The starting design was a 66-residue minibinder of three helices, set against a DUF5615 family PIN-like protein from Mobiluncus mulieris.

Target sequence: MPKARFFIDRCLESPSLIKGLREAGLDVVTMRDVFGDRGEQVTDLEWLRYCGQHNLIALTKDSRISRNQVEREAVIANKVRYVRTTAAGLRIDMIQDRILQHRKKLENLINQAGPTFHKIDGFGFTNETLKMLKKSQHPSNQ

Starting binder sequence: MKTVAELKAEYYELSHEPEDREYAWAKENGIKSSIANDKFYEKFPENAERLQGYEKRIHELEAAQQ

The predicted pose of the binder on its target:
Amino acid sequence: MPKARFFIDRCLESPSLIKGLREAGLDVVTMRDVFGDRGEQVTDLEWLRYCGQHNLIALTKDSRISRNQVEREAVIANKVRYVRTTAAGLRIDMIQDRILQHRKKLENLINQAGPTFHKIDGFGFTNETLKMLKKSQHPSNQ
Amino acid sequence: MKTVAELKAEYYELSHEPEDREYAWAKENGIKSSIANDKFYEKFPENAERLQGYEKRIHELEAAQQ
């Protein structure tokens, strides 16, 4: 049975974080794994499409997608299982701890059809899918 | 006295500015995205302290209300 596989956004592609997630047992794929040295030039639309095509759960720190209709629509159109981690004010080791606190819920996302939107923060693991679908239907209210 | 919900709303709203500054700062200085987070908050610790203060305050209030 296939294990959940996570695509790690370039902003989370710290060597220590990748090592920590893999040592904890998460199957992670990085920007470098997929796109090599051109990872800084890959657009958000490109890697979101890749995630949808390869059934990868997107793991990010970037809250811009919750504010950016074009990228939100790309998550929806490509049926991506999308997870954002609030990272402002946190060092990378704190971000790692926050992700691993919710590893069971993250791994369980393989049992859900995309698109999904989830948020990890200091207060929990929140399903934002309906909220984000509504924002996509009413973009002028952004 | 602000509620937990009000403090969370402020926290989420305030977090956008440091994230945008980090992104812009990293690009201006040629800093790799993978290390930008740690380098930014090391250089500008007041942004981290402010946001961490919100989380601490919210957790304290939630604990006191149980």

All structures and binding outcomes here came from computed models of the complex, not from measurements.

The binder's first and third helices met around target F123. Its second and third helices covered the target loop from A88 to I92, while acidic side chains on the first paired with target K61 and R67. Each new design was made from the best so far, called the incumbent, and compared with it.

The first design made I58V in helix 3, where isoleucine rested against target F123. Relative to the start, the change was predicted to benefit binding, and it was kept. Valine still touched F123, while binder H59 stopped packing against that ring and binder E19 reached target D62. The smaller side chain may have let the helices settle differently.

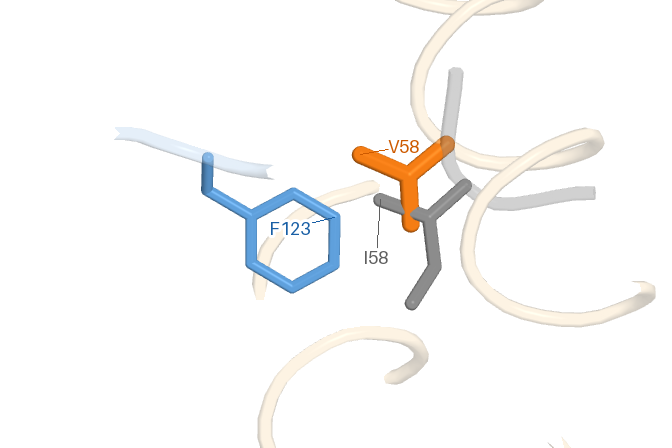
I58V beside target F123, with the old side chain gray, the new one orange and target residues blue. In every panel, a dashed line is a polar contact in that particular model; the text follows the consensus of the predictions, so the two can differ.

Y11F removed the hydroxyl from a helix 1 tyrosine lying against target T86 and F123. The models indicated a better binder, and this design became the incumbent. Phenylalanine held both contacts and added target A88, suggesting that this largely nonpolar patch suited a plain aromatic ring.

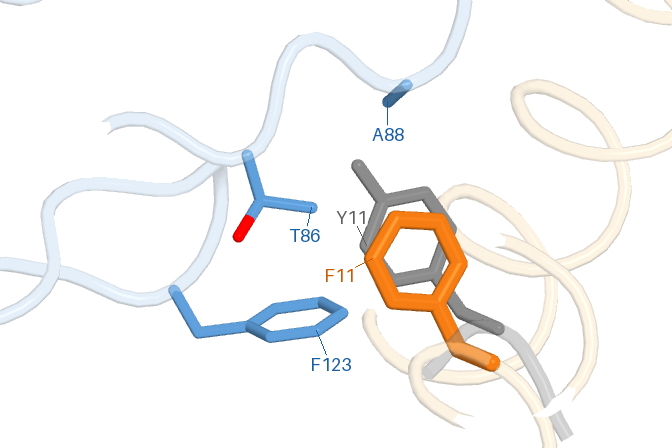
Y11F with target T86, A88 and F123.

F11M+Y12T+E19D+D20V altered that ring and three more helix 1 residues. Y12 had touched target K119 and F123 and hydrogen-bonded to D121, E19 had bonded to target S63, and both E19 and D20 had formed salt bridges with target R67. The predicted outcome was a large loss. The binder could not be placed reliably, so no single change could be blamed.

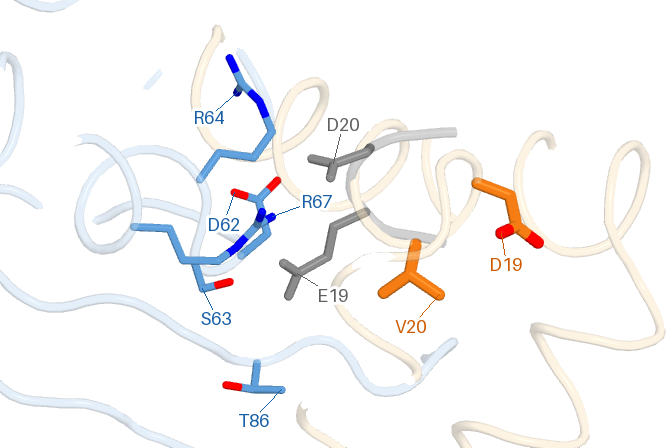
E19D+D20V laid onto the earlier design's pose, near target D62, S63, R64 and R67.

Y12L+E19L+S34D+N37F again replaced Y12 and E19. It also changed loop residue S34, which touched target E13 and shared a backbone hydrogen bond with R10, and helix 2 residue N37, which bonded to target K61 and the L90 backbone. The set was computed to be strongly detrimental to binding. No dependable pose emerged, possibly because three hydrogen-bonding side chains had become hydrocarbons at once.

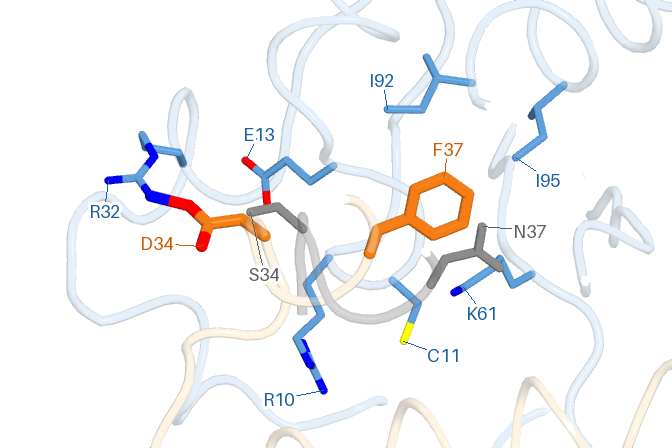
S34D+N37F among target R10, E13, K61, I92 and I95.

S33E changed a loop serine that touched target R10 and hydrogen-bonded to E40. The result was expected to be a worse binder. Glutamate touched only target C11, and binder E19 lost its salt bridge to target R67. A longer, negative side chain was probably a poor partner for the target's acidic E40.

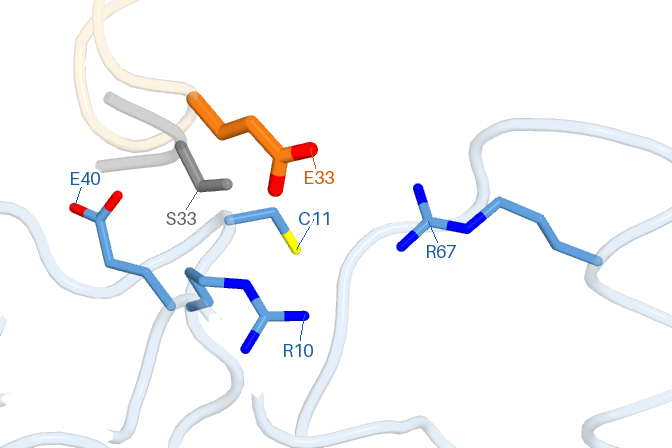
S33E with target R10, C11, E40 and R67.

H16Q replaced a helix 1 histidine that bonded to target S63 and leaned on R67. Against the incumbent, the modelled outcome was a loss. Glutamine only grazed R67 and missed S63, so a flexible amide apparently could not stand in for the ring.

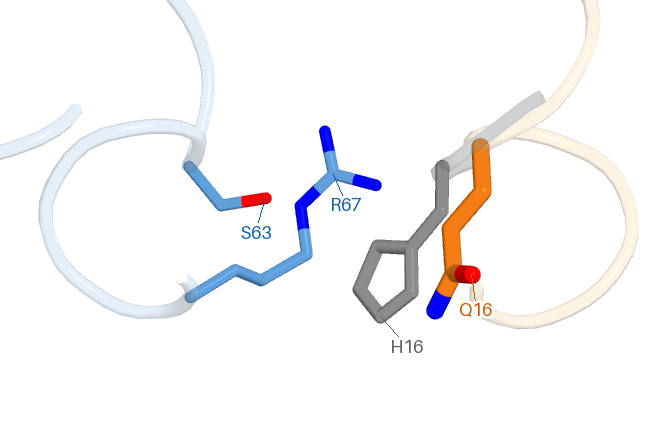
H16Q beside target S63 and R67.

Y12Q+S34Y+N37D+D38E revisited three positions and added helix 2 residue D38, which lay against target R91 and I92 and bonded to the I92 backbone. The combination was predicted to harm binding greatly. Q12 retained only target K119 as a partner, Y34 spread over target E13, S14 and P15, and D37 formed a salt bridge with target K61. E38 made no lasting contact. Losing the bonds to the target backbone at L90 and I92 may have outweighed the additions.

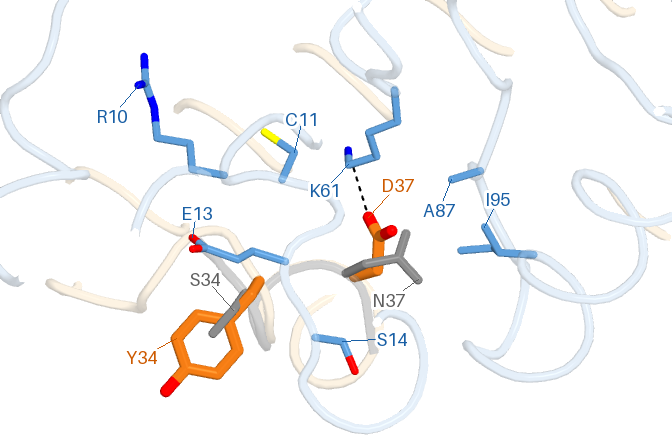
S34Y+N37D with target R10, E13, S14 and K61.

H16F returned to the histidine beside target S63 and R67. The models pointed to a worse binder. Phenylalanine stayed against R67 but could not hydrogen-bond to S63, and binder Y12 slipped off target F123. In this background, keeping a ring seemed insufficient.

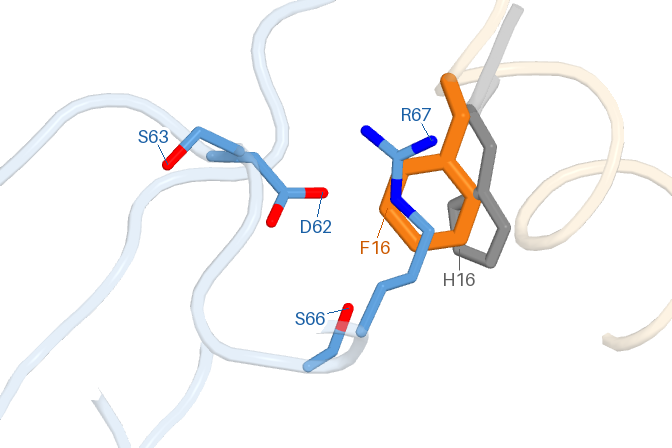
H16F near target D62, S63, S66 and R67.

E13A+H16F+P18L+V58I combined that same change with two at helix 1 positions lacking steady target contacts, and restored isoleucine beside target F123. The predicted outcome was a gain, and all four changes passed into the incumbent. F16 now lay against both target S63 and R67, I58 touched F123, and binder S15 gained a hydrogen bond to the target A87 backbone.

A13 and L18 still made no steady contact. Alanine and leucine favor helices, whereas proline disrupts them, so they may have adjusted how helix 1 met the target. No one change could be credited, but H16F had fared differently in company than alone.

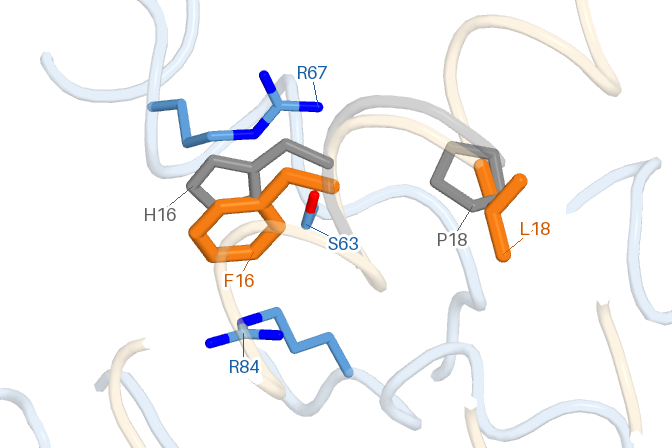
H16F+P18L with target S63, R67 and R84.

F11Q+Y23L+N37D+L51M changed the ring beside target F123, the asparagine bonded to target K61 and L90, and two packing residues: Y23 in helix 1, on target R64, and L51 in helix 3, on target A88. The set was computed to be highly detrimental, and the pose shifted. Q11 bonded to target R98 and M51 touched A88 and G89, but L23 lost contact and D37 held only K61. Giving up two aromatic contacts and a backbone bond plausibly contributed.

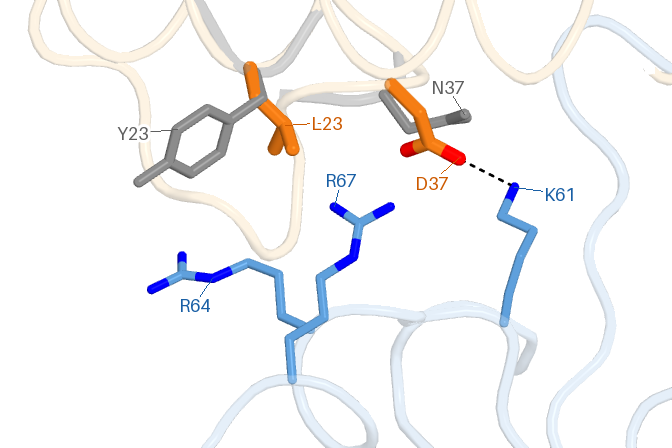
Y23L+N37D near target K61, R64 and R67, with the old binder laid onto the new pose.

E55D shortened a helix 3 glutamate that paired with target R98 and touched F123. This was predicted to be a worse binder. Aspartate preserved both contacts, but the bond from binder S15 to target A87 disappeared. Reaching R98 with a shorter side chain may have pulled the binder slightly out of position.

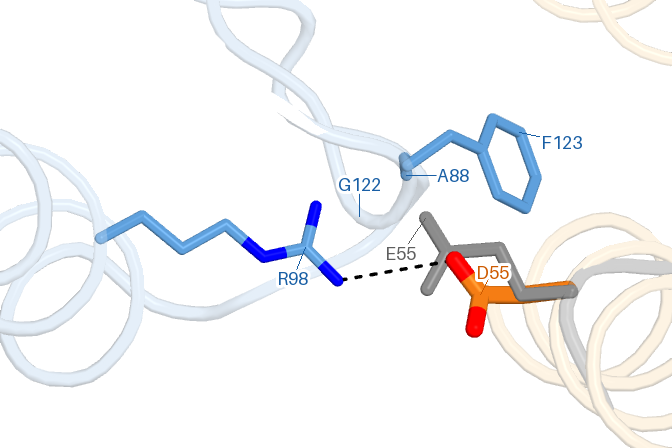
E55D with target A88, R98, G122 and F123.

Q52F replaced a helix 3 glutamine that hydrogen-bonded to the backbone of target G89. The computed outcome was a large loss. The ring lay against target G89, L90 and M94 but could not make that bond, and binder F11 and S15 lost target A88 and A87, respectively. New nonpolar contact apparently did not repay a disturbed fit along the loop.

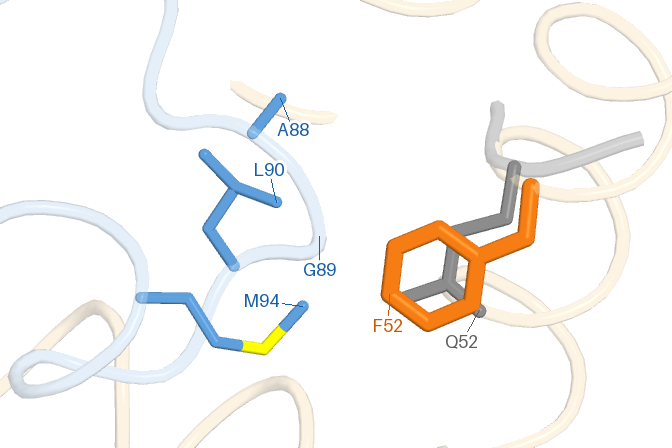
Q52F beside target A88, G89, L90 and M94.

Y23T changed only the tyrosine resting on target R64. It was predicted to weaken binding markedly. Threonine made no steady contact, and although binder D20 gained a salt bridge with R64, binder F11 and Y12 both lost some packing. The broad ring against the arginine may have steadied the whole of helix 1.

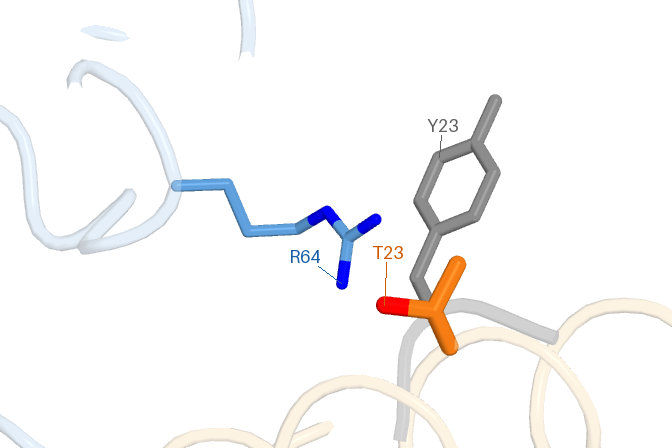
Y23T beside target R64.

H59Q replaced a helix 3 histidine that bonded to the target G122 backbone and touched F123. In the models this was probably a neutral change, and the incumbent stayed. Glutamine reproduced both contacts, suggesting that hydrogen bonding and reach mattered more here than the ring.

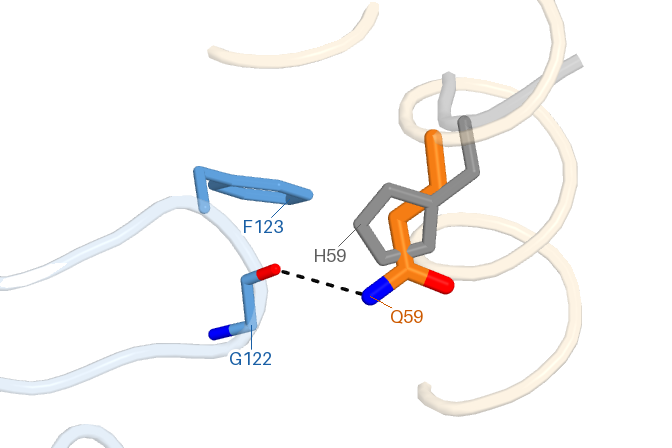
H59Q with target G122 and F123.

E22D+S33G+Q52Y+E55Q altered the binder's salt-bridge partners for target K61 (E22) and R98 (E55), and its hydrogen-bond partners for target E40 (S33) and G89 (Q52). The predicted outcome was a heavy loss. No trustworthy placement was found, perhaps because several separate polar anchors had been disturbed together.

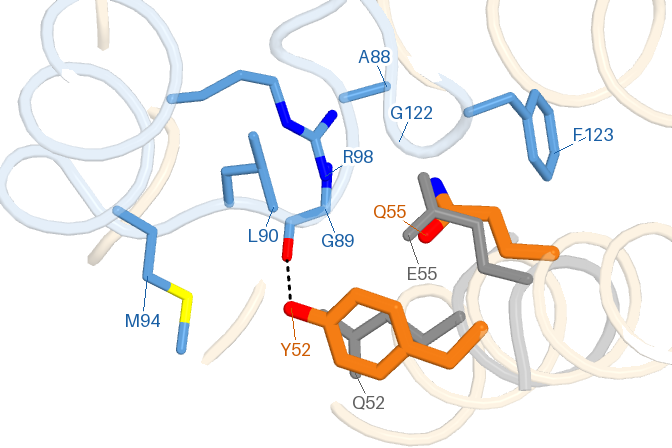
Q52Y+E55Q among target G89, M94, R98 and F123.

Q52E exchanged the amide bonded to target G89 for an acid of nearly the same shape. It was modelled as a much worse binder. Glutamate found no steady partner, and contacts with target A87 and A88 again fell away. Together with Q52F, this suggested that the position needed a hydrogen-bond donor for a backbone carbonyl, which neither replacement supplied.

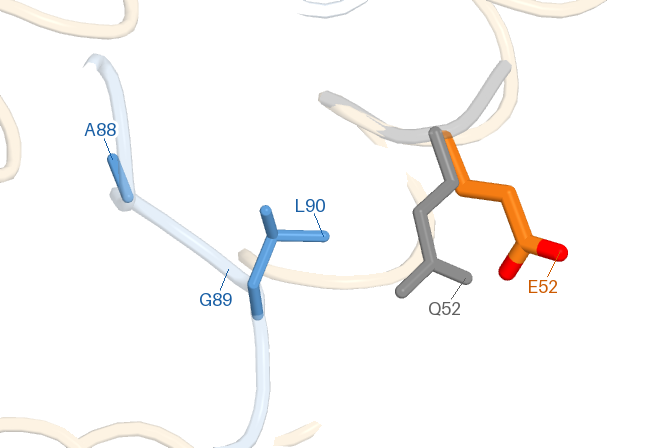
Q52E beside target A88, G89 and L90.

N37M replaced the asparagine linking target K61 and the L90 backbone. Relative to the incumbent, it was predicted to be strongly detrimental. Methionine touched target K61, A87 and I95 but made neither hydrogen bond. The site probably favored an amide able both to accept and to donate, consistent with the combined designs carrying aspartate or phenylalanine there.

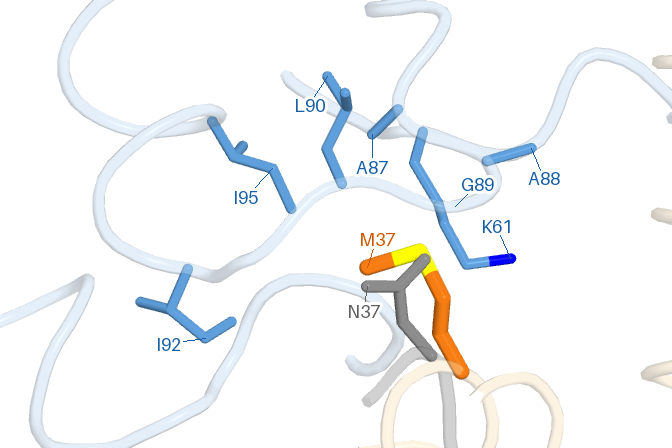
N37M among target K61, A87, L90 and I95.

The best design overall therefore carried Y11F+E13A+H16F+P18L, with position 58 back at its original isoleucine. Its interface was modelled with confidence, and it was predicted to bind far better than the start.

Final binder sequence: MKTVAELKAEFYALSFELEDREYAWAKENGIKSSIANDKFYEKFPENAERLQGYEKRIHELEAAQQ

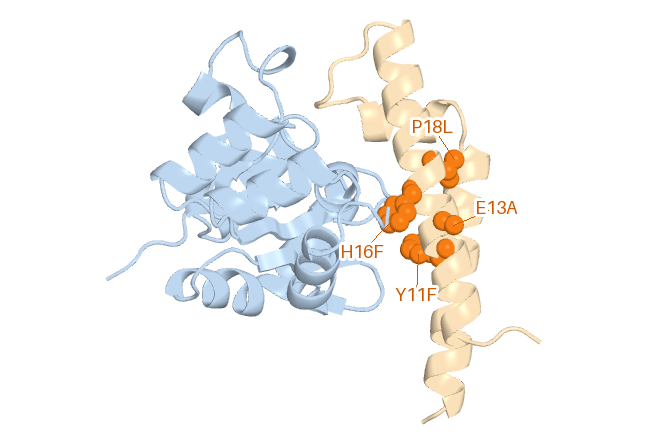
The final complex, with the target pale blue, the binder pale orange and side chains that differ from the start as orange spheres.

The predictions favored a binder that met the backbone of the target's A87 to I92 stretch with well-placed polar side chains. The amides N37 and Q52 had the clearest support, accompanied by S15 and D38. Along helix 1 they favored aromatic rings: F11 against target T86, A88 and F123, Y23 against target R64 and, on less direct evidence, Y12 beside target D121. They also preferred a small serine at binder position 33, next to target E40, and a full-length glutamate at 55 for target R98. Position 59 accepted histidine or glutamine and 58 accommodated valine or isoleucine, while F16 was favored only in the design that also brought A13, L18 and I58.

The changes to avoid, by these predictions, were trading bonds to the target backbone for hydrophobic bulk, putting an acid at binder position 33 or 52, shortening E55 and removing the ring at 23.